Side-chain edits in a minibinder against an isochorismatase-like domain-containing protein

A loop phenylalanine is the most distinctive residue of the site examined on the target, an isochorismatase-like domain-containing protein. It belongs to a surface that mixes nonpolar side chains with lysines and acidic residues. A 68-residue minibinder was edited against this site, with each trial built on and compared with the best design so far, called the parent. All structures and outcomes were computed, and none was measured experimentally.

Target sequence: MDKQSFKSKSALLVIDMQNALFKGNVNPHNAQLILSNINRLIEHQRLNEMPIIFIRHVGERGTPLDPECLNTQLIDDLQFDPIKDLVIEKKYPSCFKNTFLKELLDKLFVDEVLITGMKTEYCIDTTVRIASEYGYKVVLASDAHTTFDSAILNAGEMISYHNQILNNVFAKVQTSEEYITLI

Starting binder sequence: NDEEDLEVVLIVMKYFARTLKNGPPDNKEELERIFDASKKFMEEFKDNEDVRKLYEEIKKLFEELKKQ

Here is the predicted structure of the unmutated complex.
């Protein structure tokens, strides 16, 4: 009955933070701040012994999205630990589609998913909505996801818009600092 | 499939062992939940050497924590 005696198990998803998105002529919006916030959340998870799962978007071997290609590797600036941290590869915007993510989260007793990464209007938005549909508590770190300018909206507008429409419907939208200090 | 299930089980058991060693849960119910899940994994994959090693580590840590 009273679940206050159990520590909530939160898994951090670090989505698509890969070289192809960071090594072009145009950087993601607020790239340095977003990276800093993601790394602070990674450190928070480590201090609390909570799961950290990196998601790589990849394609078939021999294509430009080959899993072995430099472009599909995680960026060096992430505080990734190849021994301790989990990596899941995906081929669709949803981190759940055709992956073992749901099985993994359930076997780890995860009831909350903390979402960060790229891109705001694609893999972030899709994964938030699907995690909510699966019944997880979803936290979207409002200052730990980003994207590029589009033809219609600039990146800042897209980030703000998605934070607004997802909040209190599919996720609790908080800053990284709010998440760290409330737990 | 069995290969994917084993991969996930090994990942989970490594996290359980690390959790019990470095930051064990405060309450006995969560501690028992971890151990019970590990027993089920061991029964399912009993022929796998890595599962057996992880189970023995988890069992040892669980027994030490119960004595507190």
């Amino acid at each position: 009955m009273d679940k206050q005696s159990f520590k909530s198990k939160s898994a951090l998803l670090v989505i698509d933070m890969q070289n192809a998105l960071f090594k072009g002529n145009v950087n993601p919006h607020n790239a340095q701040l977003i990276l800093s916030n993601i790394n602070r959340l990674i450190e928070h998870q480590r201090l609390n012994e909570m799961p950290i799962i990196f998601i790589r978007h990849v394609g078939e071997r021999g294509t430009p999205l080959d899993p072995e290609c430099l472009n599909t590797q995680l960026i060096d600036d992430l505080q990734f630990d190849p021994i301790k941290d989990l990596v899941i590869e995906k081929k669709y915007p949803s981190c759940f589609k055709n992956t073992f993510l749901k099985e993994l989260l359930d076997k780890l007793f995860v009831d909350e998913v903390l979402i960060t990464g790229m891109k705001t209007e694609y893999c972030i938005d899709t994964t938030v909505r699907i995690a909510s549909e699966y019944g997880y508590k979803v936290v979207l770190a409002s200052d730990a996801h980003t994207t590029f300018d589009s033809a219609i909206l600039n990146a800042g507008e897209m980030i703000s818009y998605h934070n607004q429409i997802l909040n209190n419907v599919f996720a609790k939208v908080q800053t990284s600092e709010e998440y760290i200090t409330l737990i | 499939n069995d290969e994917e299930d084993l991969e996930v089980v090994l990942i989970v058991m490594k996290y359980f062992a690390r959790t019990l060693k470095n930051g064990p849960p405060d309450n006995k119910e969560e501690l028992e939940r971890i151990f019970d899940a590990s027993k089920k994994f061991m029964e399912e994959f009993k022929d796998n050497e890595d599962v057996r090693k992880l189970y023995e580590e988890i069992k040892k840590l669980f027994e030490e924590l119960k004595k507190q």

In the starting model, the binder's first helix laid Val8, Ile11, Val12, Tyr15 and Phe16 across a patch that included target Phe100, Lys107, Leu108 and Phe109. From the second helix, Glu30 formed a salt bridge with target Lys9, and Arg33 rested against target Phe109.

Trial 1 changed phenylalanine 16 to tryptophan in the first helix, and the modelled interface held level. The larger ring kept target Phe109 and reached Leu108, but binder Arg18 lost target Lys84 and binder Asn27 lost target Phe6. Gain and loss may have cancelled, and the parent was retained.

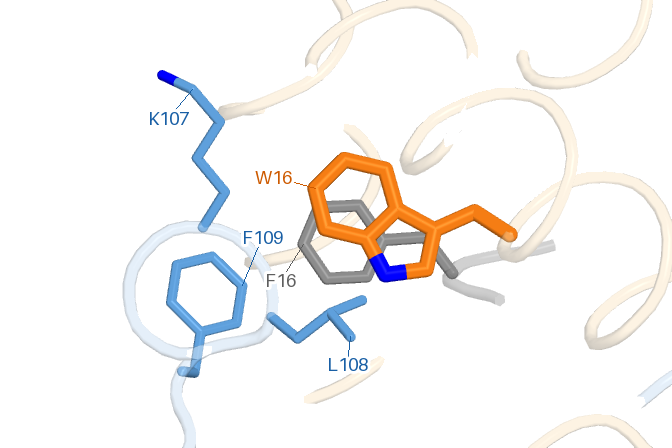
Phenylalanine 16 (gray) to tryptophan (orange), with target Lys107, Leu108 and Phe109 in blue. Throughout, dashed lines are the polar contacts of just the one model drawn; the discussion ignores those that don't recur across predictions.

Trial 2 combined aspartate 5 to glycine with arginine 33 to lysine, leaving the modelled interface about the same. Glycine removed a negative charge near target Glu103, and lysine still met target Phe109, while binder Glu29 left target Phe6. Relieving the like-charge pairing brought no net benefit in this combination, and neither edit was kept.

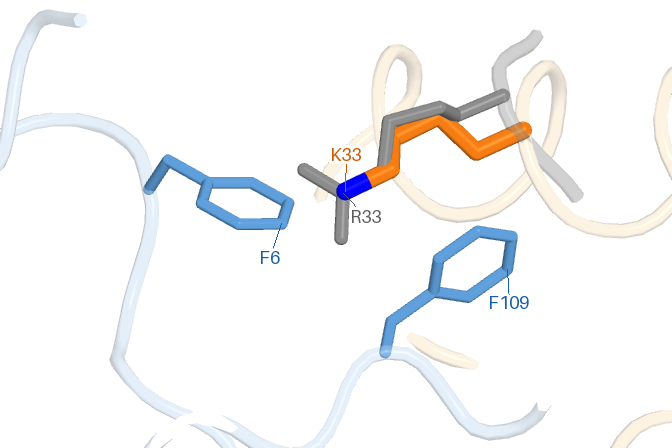
Arginine 33 to lysine, with target Phe6 and Phe109.

In trial 3, tyrosine 15 to histidine and proline 24 to lysine improved the modelled interface. The smaller ring stayed against target Pro51 and Leu108 but gave up Leu86. In the binder's loop, where proline had made no lasting contact, Lys24 reached the oppositely charged target Glu49, which also gained a hydrogen bond from binder Asn22. This may have outweighed the loss of Arg18's hydrogen bond to the target Lys84 backbone and Asn27's contact with target Phe6. Both edits were carried forward, their separate effects unresolved.

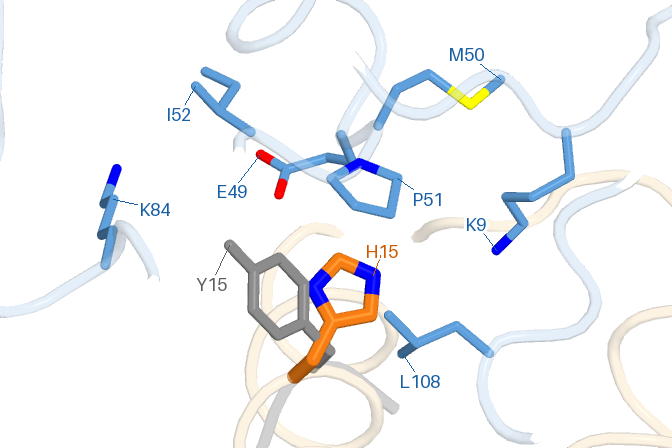
Tyrosine 15 to histidine, with target Lys9, Glu49, Pro51 and Leu108 among the residues shown.

Trial 4 changed aspartate 26 to arginine in the same loop, and the modelled interface improved. Aspartate had no steady partner, whereas arginine lay along target Lys7, Ser8 and Met50 and hydrogen-bonded to the backbone of that lysine. Its length and hydrogen-bond donors probably let it span a gap that aspartate could not. This design became the parent.

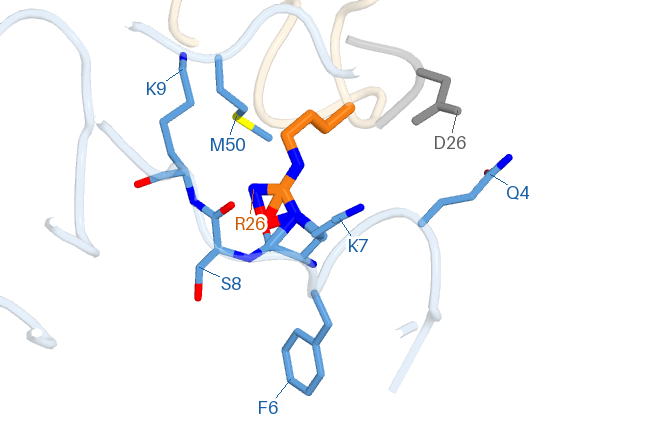
Aspartate 26 to arginine, near target Lys7, Ser8, Lys9 and Met50.

With glutamate 7 to lysine in trial 5, the modelled interface improved again. This first-helix position, previously disengaged, now met target Phe100, and binder Ile11 gained target Leu104. The lysine's hydrocarbon stem may have suited the aromatic ring. The edit was kept, and in the new parent's model binder Arg26 formed a salt bridge with target Asp111.

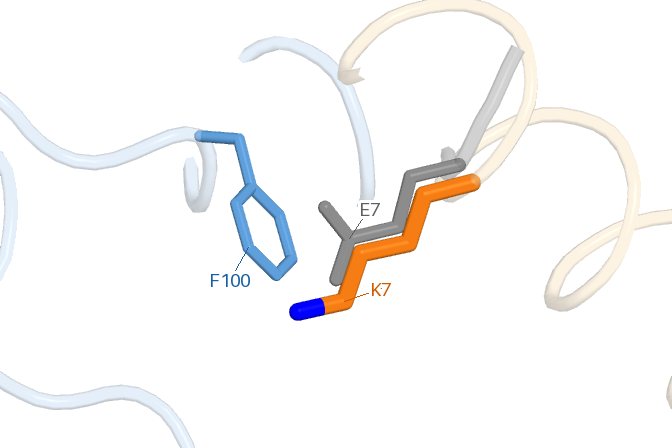
Glutamate 7 to lysine, with target Phe100.

Trial 6 paired arginine 26 to asparagine with arginine 33 to phenylalanine, and the modelled interface deteriorated sharply. The binder could not be placed reliably, so its new contacts were unknown. A short, neutral asparagine could not reproduce the salt bridge to target Asp111, although replacing the arginine beside target Phe109 may also have mattered. The parent stood.

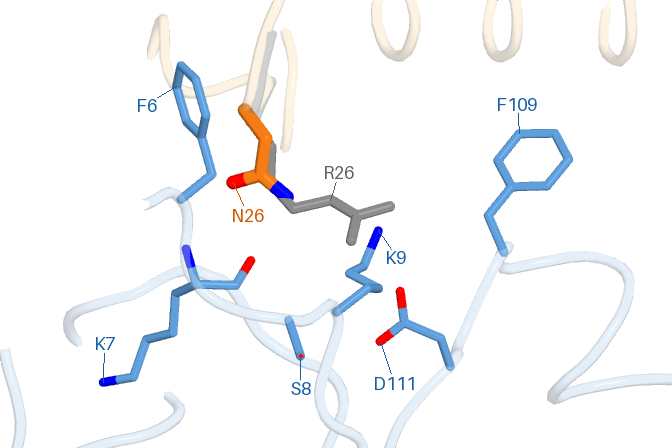
Arginine 26 to asparagine, laid onto the parent's pose near target Lys7, Lys9 and Asp111.

Trial 7 changed isoleucine 11 to asparagine, and the modelled interface deteriorated. Isoleucine had sat against target Leu86 and Leu104, while asparagine only grazed Leu86. A polar amide was probably a poor match for these leucines, and the edit was dropped.

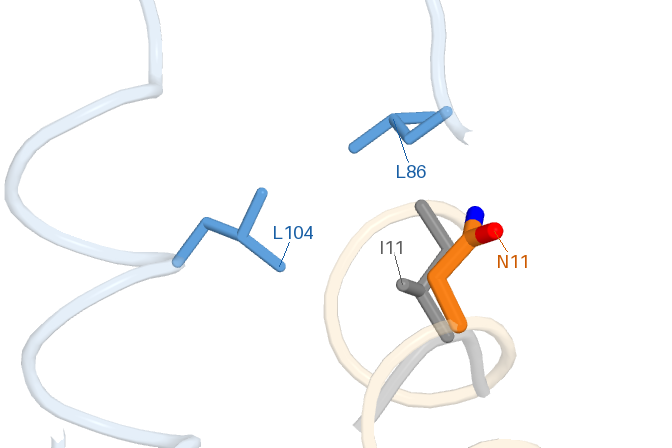
Isoleucine 11 to asparagine, with target Leu86 and Leu104.

In trial 8, phenylalanine 41 to tyrosine in the second helix made little difference to the modelled interface. The hydroxylated ring loosened its contact with target Lys107, and binder Ile11 lost target Leu104, suggesting that neither contact was decisive. The parent was unchanged.

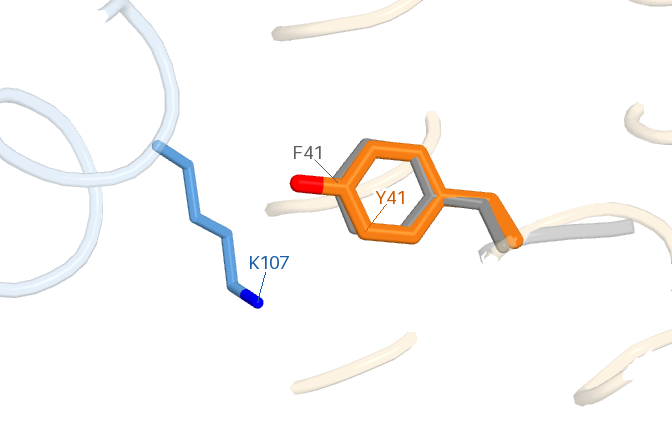
Phenylalanine 41 to tyrosine, with target Lys107.

Trial 9 introduced isoleucine 11 to phenylalanine, arginine 26 to tyrosine and arginine 33 to isoleucine, and the modelled interface deteriorated greatly. Phe11 extended its reach to target Pro51, Asp85 and Leu108, and Ile33 retained target Phe109. However, Tyr26 turned to target Phe6 in place of the Asp111 salt bridge, binder Glu30 lost its bridge to target Lys9, and binder Lys24 left target Glu49. Broader nonpolar contact apparently did not compensate for the lost charge pairing. The edits were discarded.

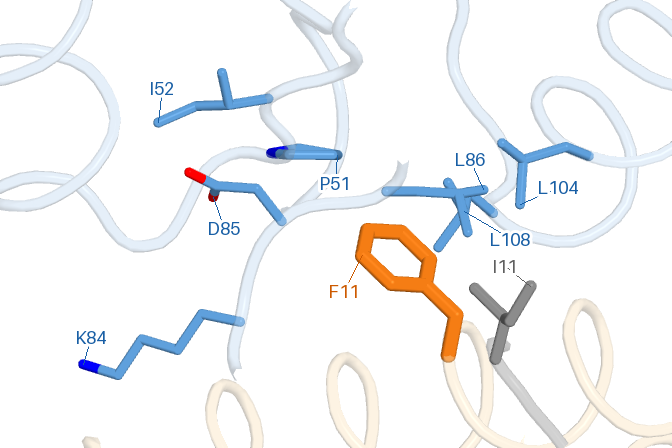
Isoleucine 11 to phenylalanine, near target Pro51, Asp85, Leu86, Leu104 and Leu108.

Trial 10 joined glutamate 4 to leucine with phenylalanine 41 to tyrosine, and the modelled interface stayed much as it was. Near the start of the first helix, leucine preserved contact with target Phe100 and removed a like charge beside target Glu103. Tyr41 again only brushed target Lys107, and binder Ile11 lost target Leu104. Neither edit was adopted.

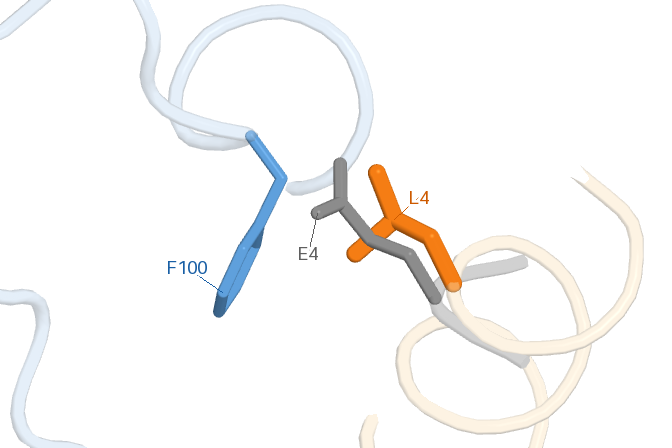
Glutamate 4 to leucine, with target Phe100.

In trial 11, valine 8 to isoleucine, threonine 19 to valine and phenylalanine 41 to tyrosine together improved the modelled interface. Ile8 met the same target residues as valine, namely Phe100, Glu103, Leu104 and Lys107, and its extra carbon may have filled that space better. Val19 lay only lightly against target Lys9 and Glu49, as Tyr41 did against target Lys107. Binder His15 gained a hydrogen bond to target Lys9, while binder Lys7 and Ile11 lost target Phe100 and Leu104, respectively. Tyr41 alone had been neutral, which pointed toward the first-helix edits without separating them. All three entered the parent.

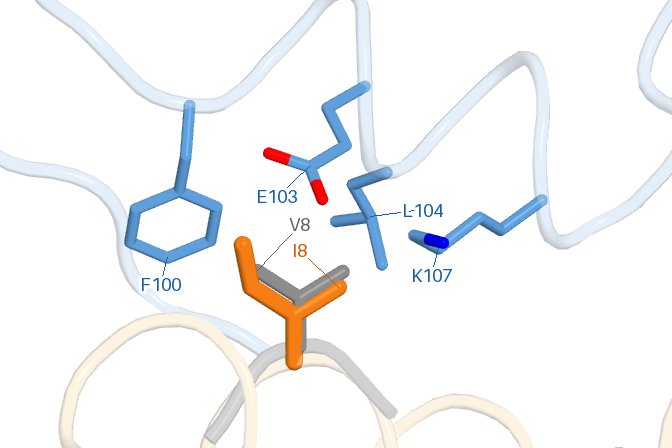
Valine 8 to isoleucine, with target Phe100, Glu103, Leu104 and Lys107.

Trial 12 changed lysine 24 to arginine and arginine 33 to proline, and the modelled interface deteriorated. Despite keeping the charge, Arg24 did not hold target Glu49, and binder Asn22 lost its hydrogen bond there. Binder Arg18 and Arg26 also parted from target Lys84 and Lys9, respectively. Pro33 touched target Met1 and Phe109 but, lacking a backbone amide hydrogen, may have disturbed the second helix. The parent was retained.

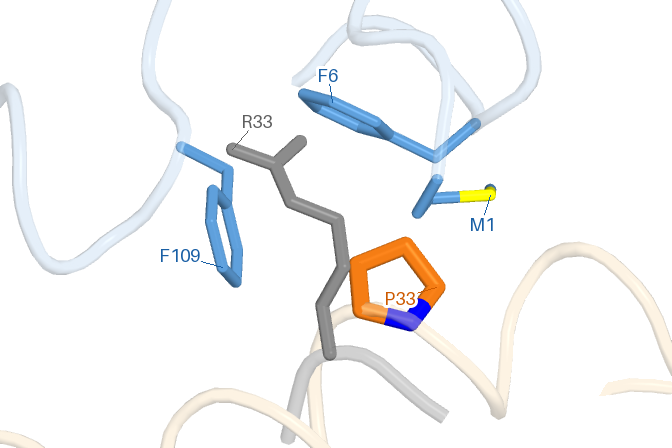
Arginine 33 to proline, with target Met1, Phe6 and Phe109.

After isoleucine 8 to tyrosine, phenylalanine 16 to isoleucine and proline 25 to leucine in trial 13, the modelled interface deteriorated severely. No dependable pose emerged, so contacts could not explain the result. Tyrosine may have crowded the target helix bearing Phe100, isoleucine removed an aromatic partner of target Phe109, and leucine may have loosened the binder's loop. None was kept.

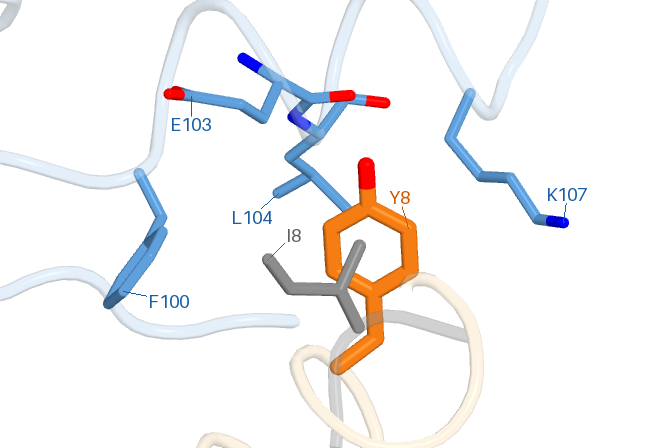
Isoleucine 8 to tyrosine, with target Phe100, Glu103, Leu104 and Lys107.

Trial 14 combined glutamate 4 to histidine with tyrosine 41 to isoleucine, and the modelled interface deteriorated. His4 engaged target Phe100 more fully, but Ile41 lost the faint contact with target Lys107, and binder Ile8 left target Leu104. A shift in the seating of the first helix was one possible cause. Both edits were dropped.

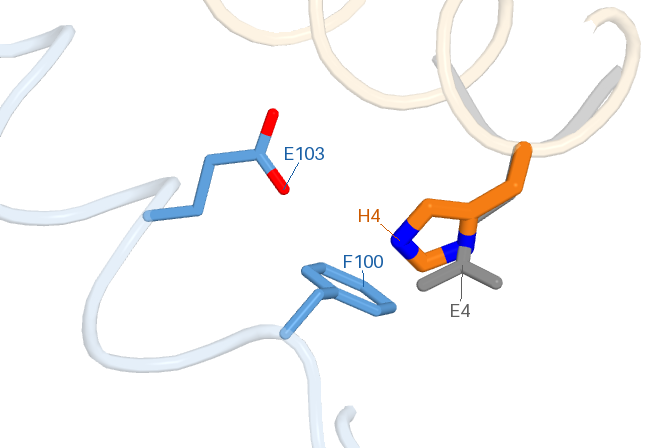
Glutamate 4 to histidine, with target Phe100 and Glu103.

In trial 15, isoleucine 8 to glutamine and arginine 26 to tyrosine made the modelled interface deteriorate sharply. The polar Gln8 retained only target Phe100, and Tyr26 found no stable partner to replace target Ser8, Lys9 and Asp111. Binder His15 also lost its hydrogen bond to target Lys9. Weakening the helix and loop contacts together probably explained the size of the decline, and the parent stood.

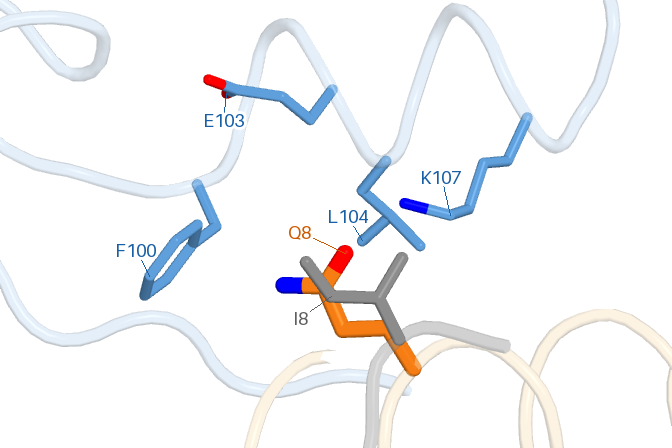
Isoleucine 8 to glutamine, with target Phe100, Glu103, Leu104 and Lys107.

Trial 16 changed arginine 26 to histidine and arginine 33 to serine, and the modelled interface deteriorated. His26 moved to target Phe6 without bridging to Asp111, while Ser33 still met target Phe109. Binder Lys24 gained a hydrogen bond to the target Leu47 backbone, but His15 lost its bond to target Lys9. The shorter, mostly neutral histidine was probably a weak substitute for arginine, though serine may have contributed. Neither edit was kept.

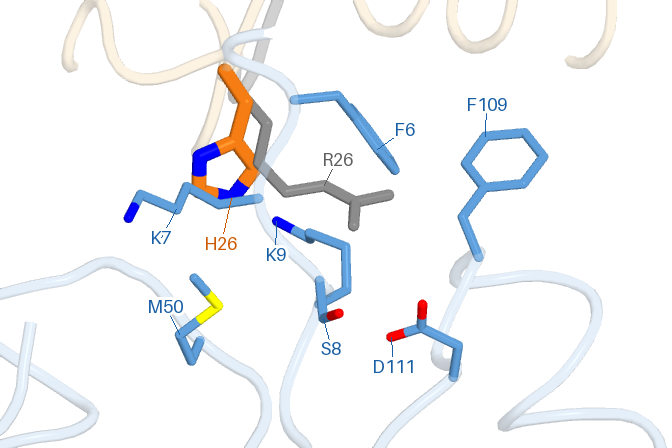
Arginine 26 to histidine, near target Phe6, Ser8, Lys9 and Asp111.

Trial 17 introduced isoleucine 8 to lysine, histidine 15 to methionine and lysine 24 to isoleucine, and the modelled interface deteriorated greatly. With no trustworthy placement of the binder, only chemistry suggested reasons. The edits put a positive charge near target Lys107, removed the ring that bonded to target Lys9, and withdrew the charge facing target Glu49. They were discarded.

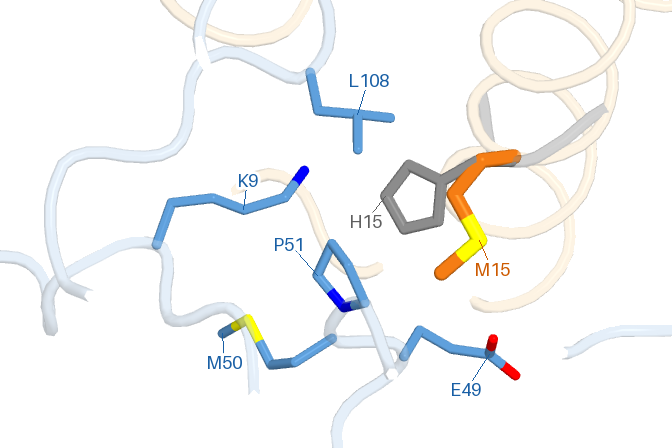
Histidine 15 to methionine, laid onto the parent's pose near target Lys9, Pro51 and Leu108.

The best design overall came from trial 11, and its confidently modelled interface was greatly improved over the start. Its edited residues were Lys7, Ile8, His15, Val19, Lys24, Arg26 and Tyr41.

Final binder sequence: NDEEDLKIVLIVMKHFARVLKNGKPRNKEELERIFDASKKYMEEFKDNEDVRKLYEEIKKLFEELKKQ

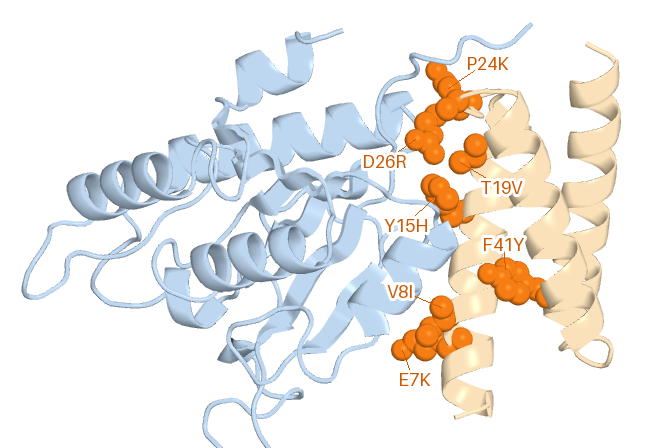
The final complex, with the target pale blue, the binder pale orange and side chains that differ from the start as orange spheres.

The predictions favored a largely nonpolar helix face supported by polar contacts. On that face, they favored medium-sized aliphatic residues at binder positions 8, 11 and 12 against target Phe100, Leu86 and Leu108, respectively. Histidine at 15 combined contact with target Pro51 and a hydrogen bond to Lys9, while an aromatic ring at 16 covered target Phe109. Among the polar contacts, they favored arginine at 26 reaching target Asp111, glutamate at 30 pairing with target Lys9, and asparagine at 22 with lysine at 24 facing target Glu49. A long basic side chain at 33 suited target Phe109.

The predictions disfavored asparagine at 11 and, on the evidence of combined edits, polar or bulky residues at 8, proline at 33 and every tested replacement of Arg26. They did not favor extra nonpolar contact when it came at the cost of the salt bridges.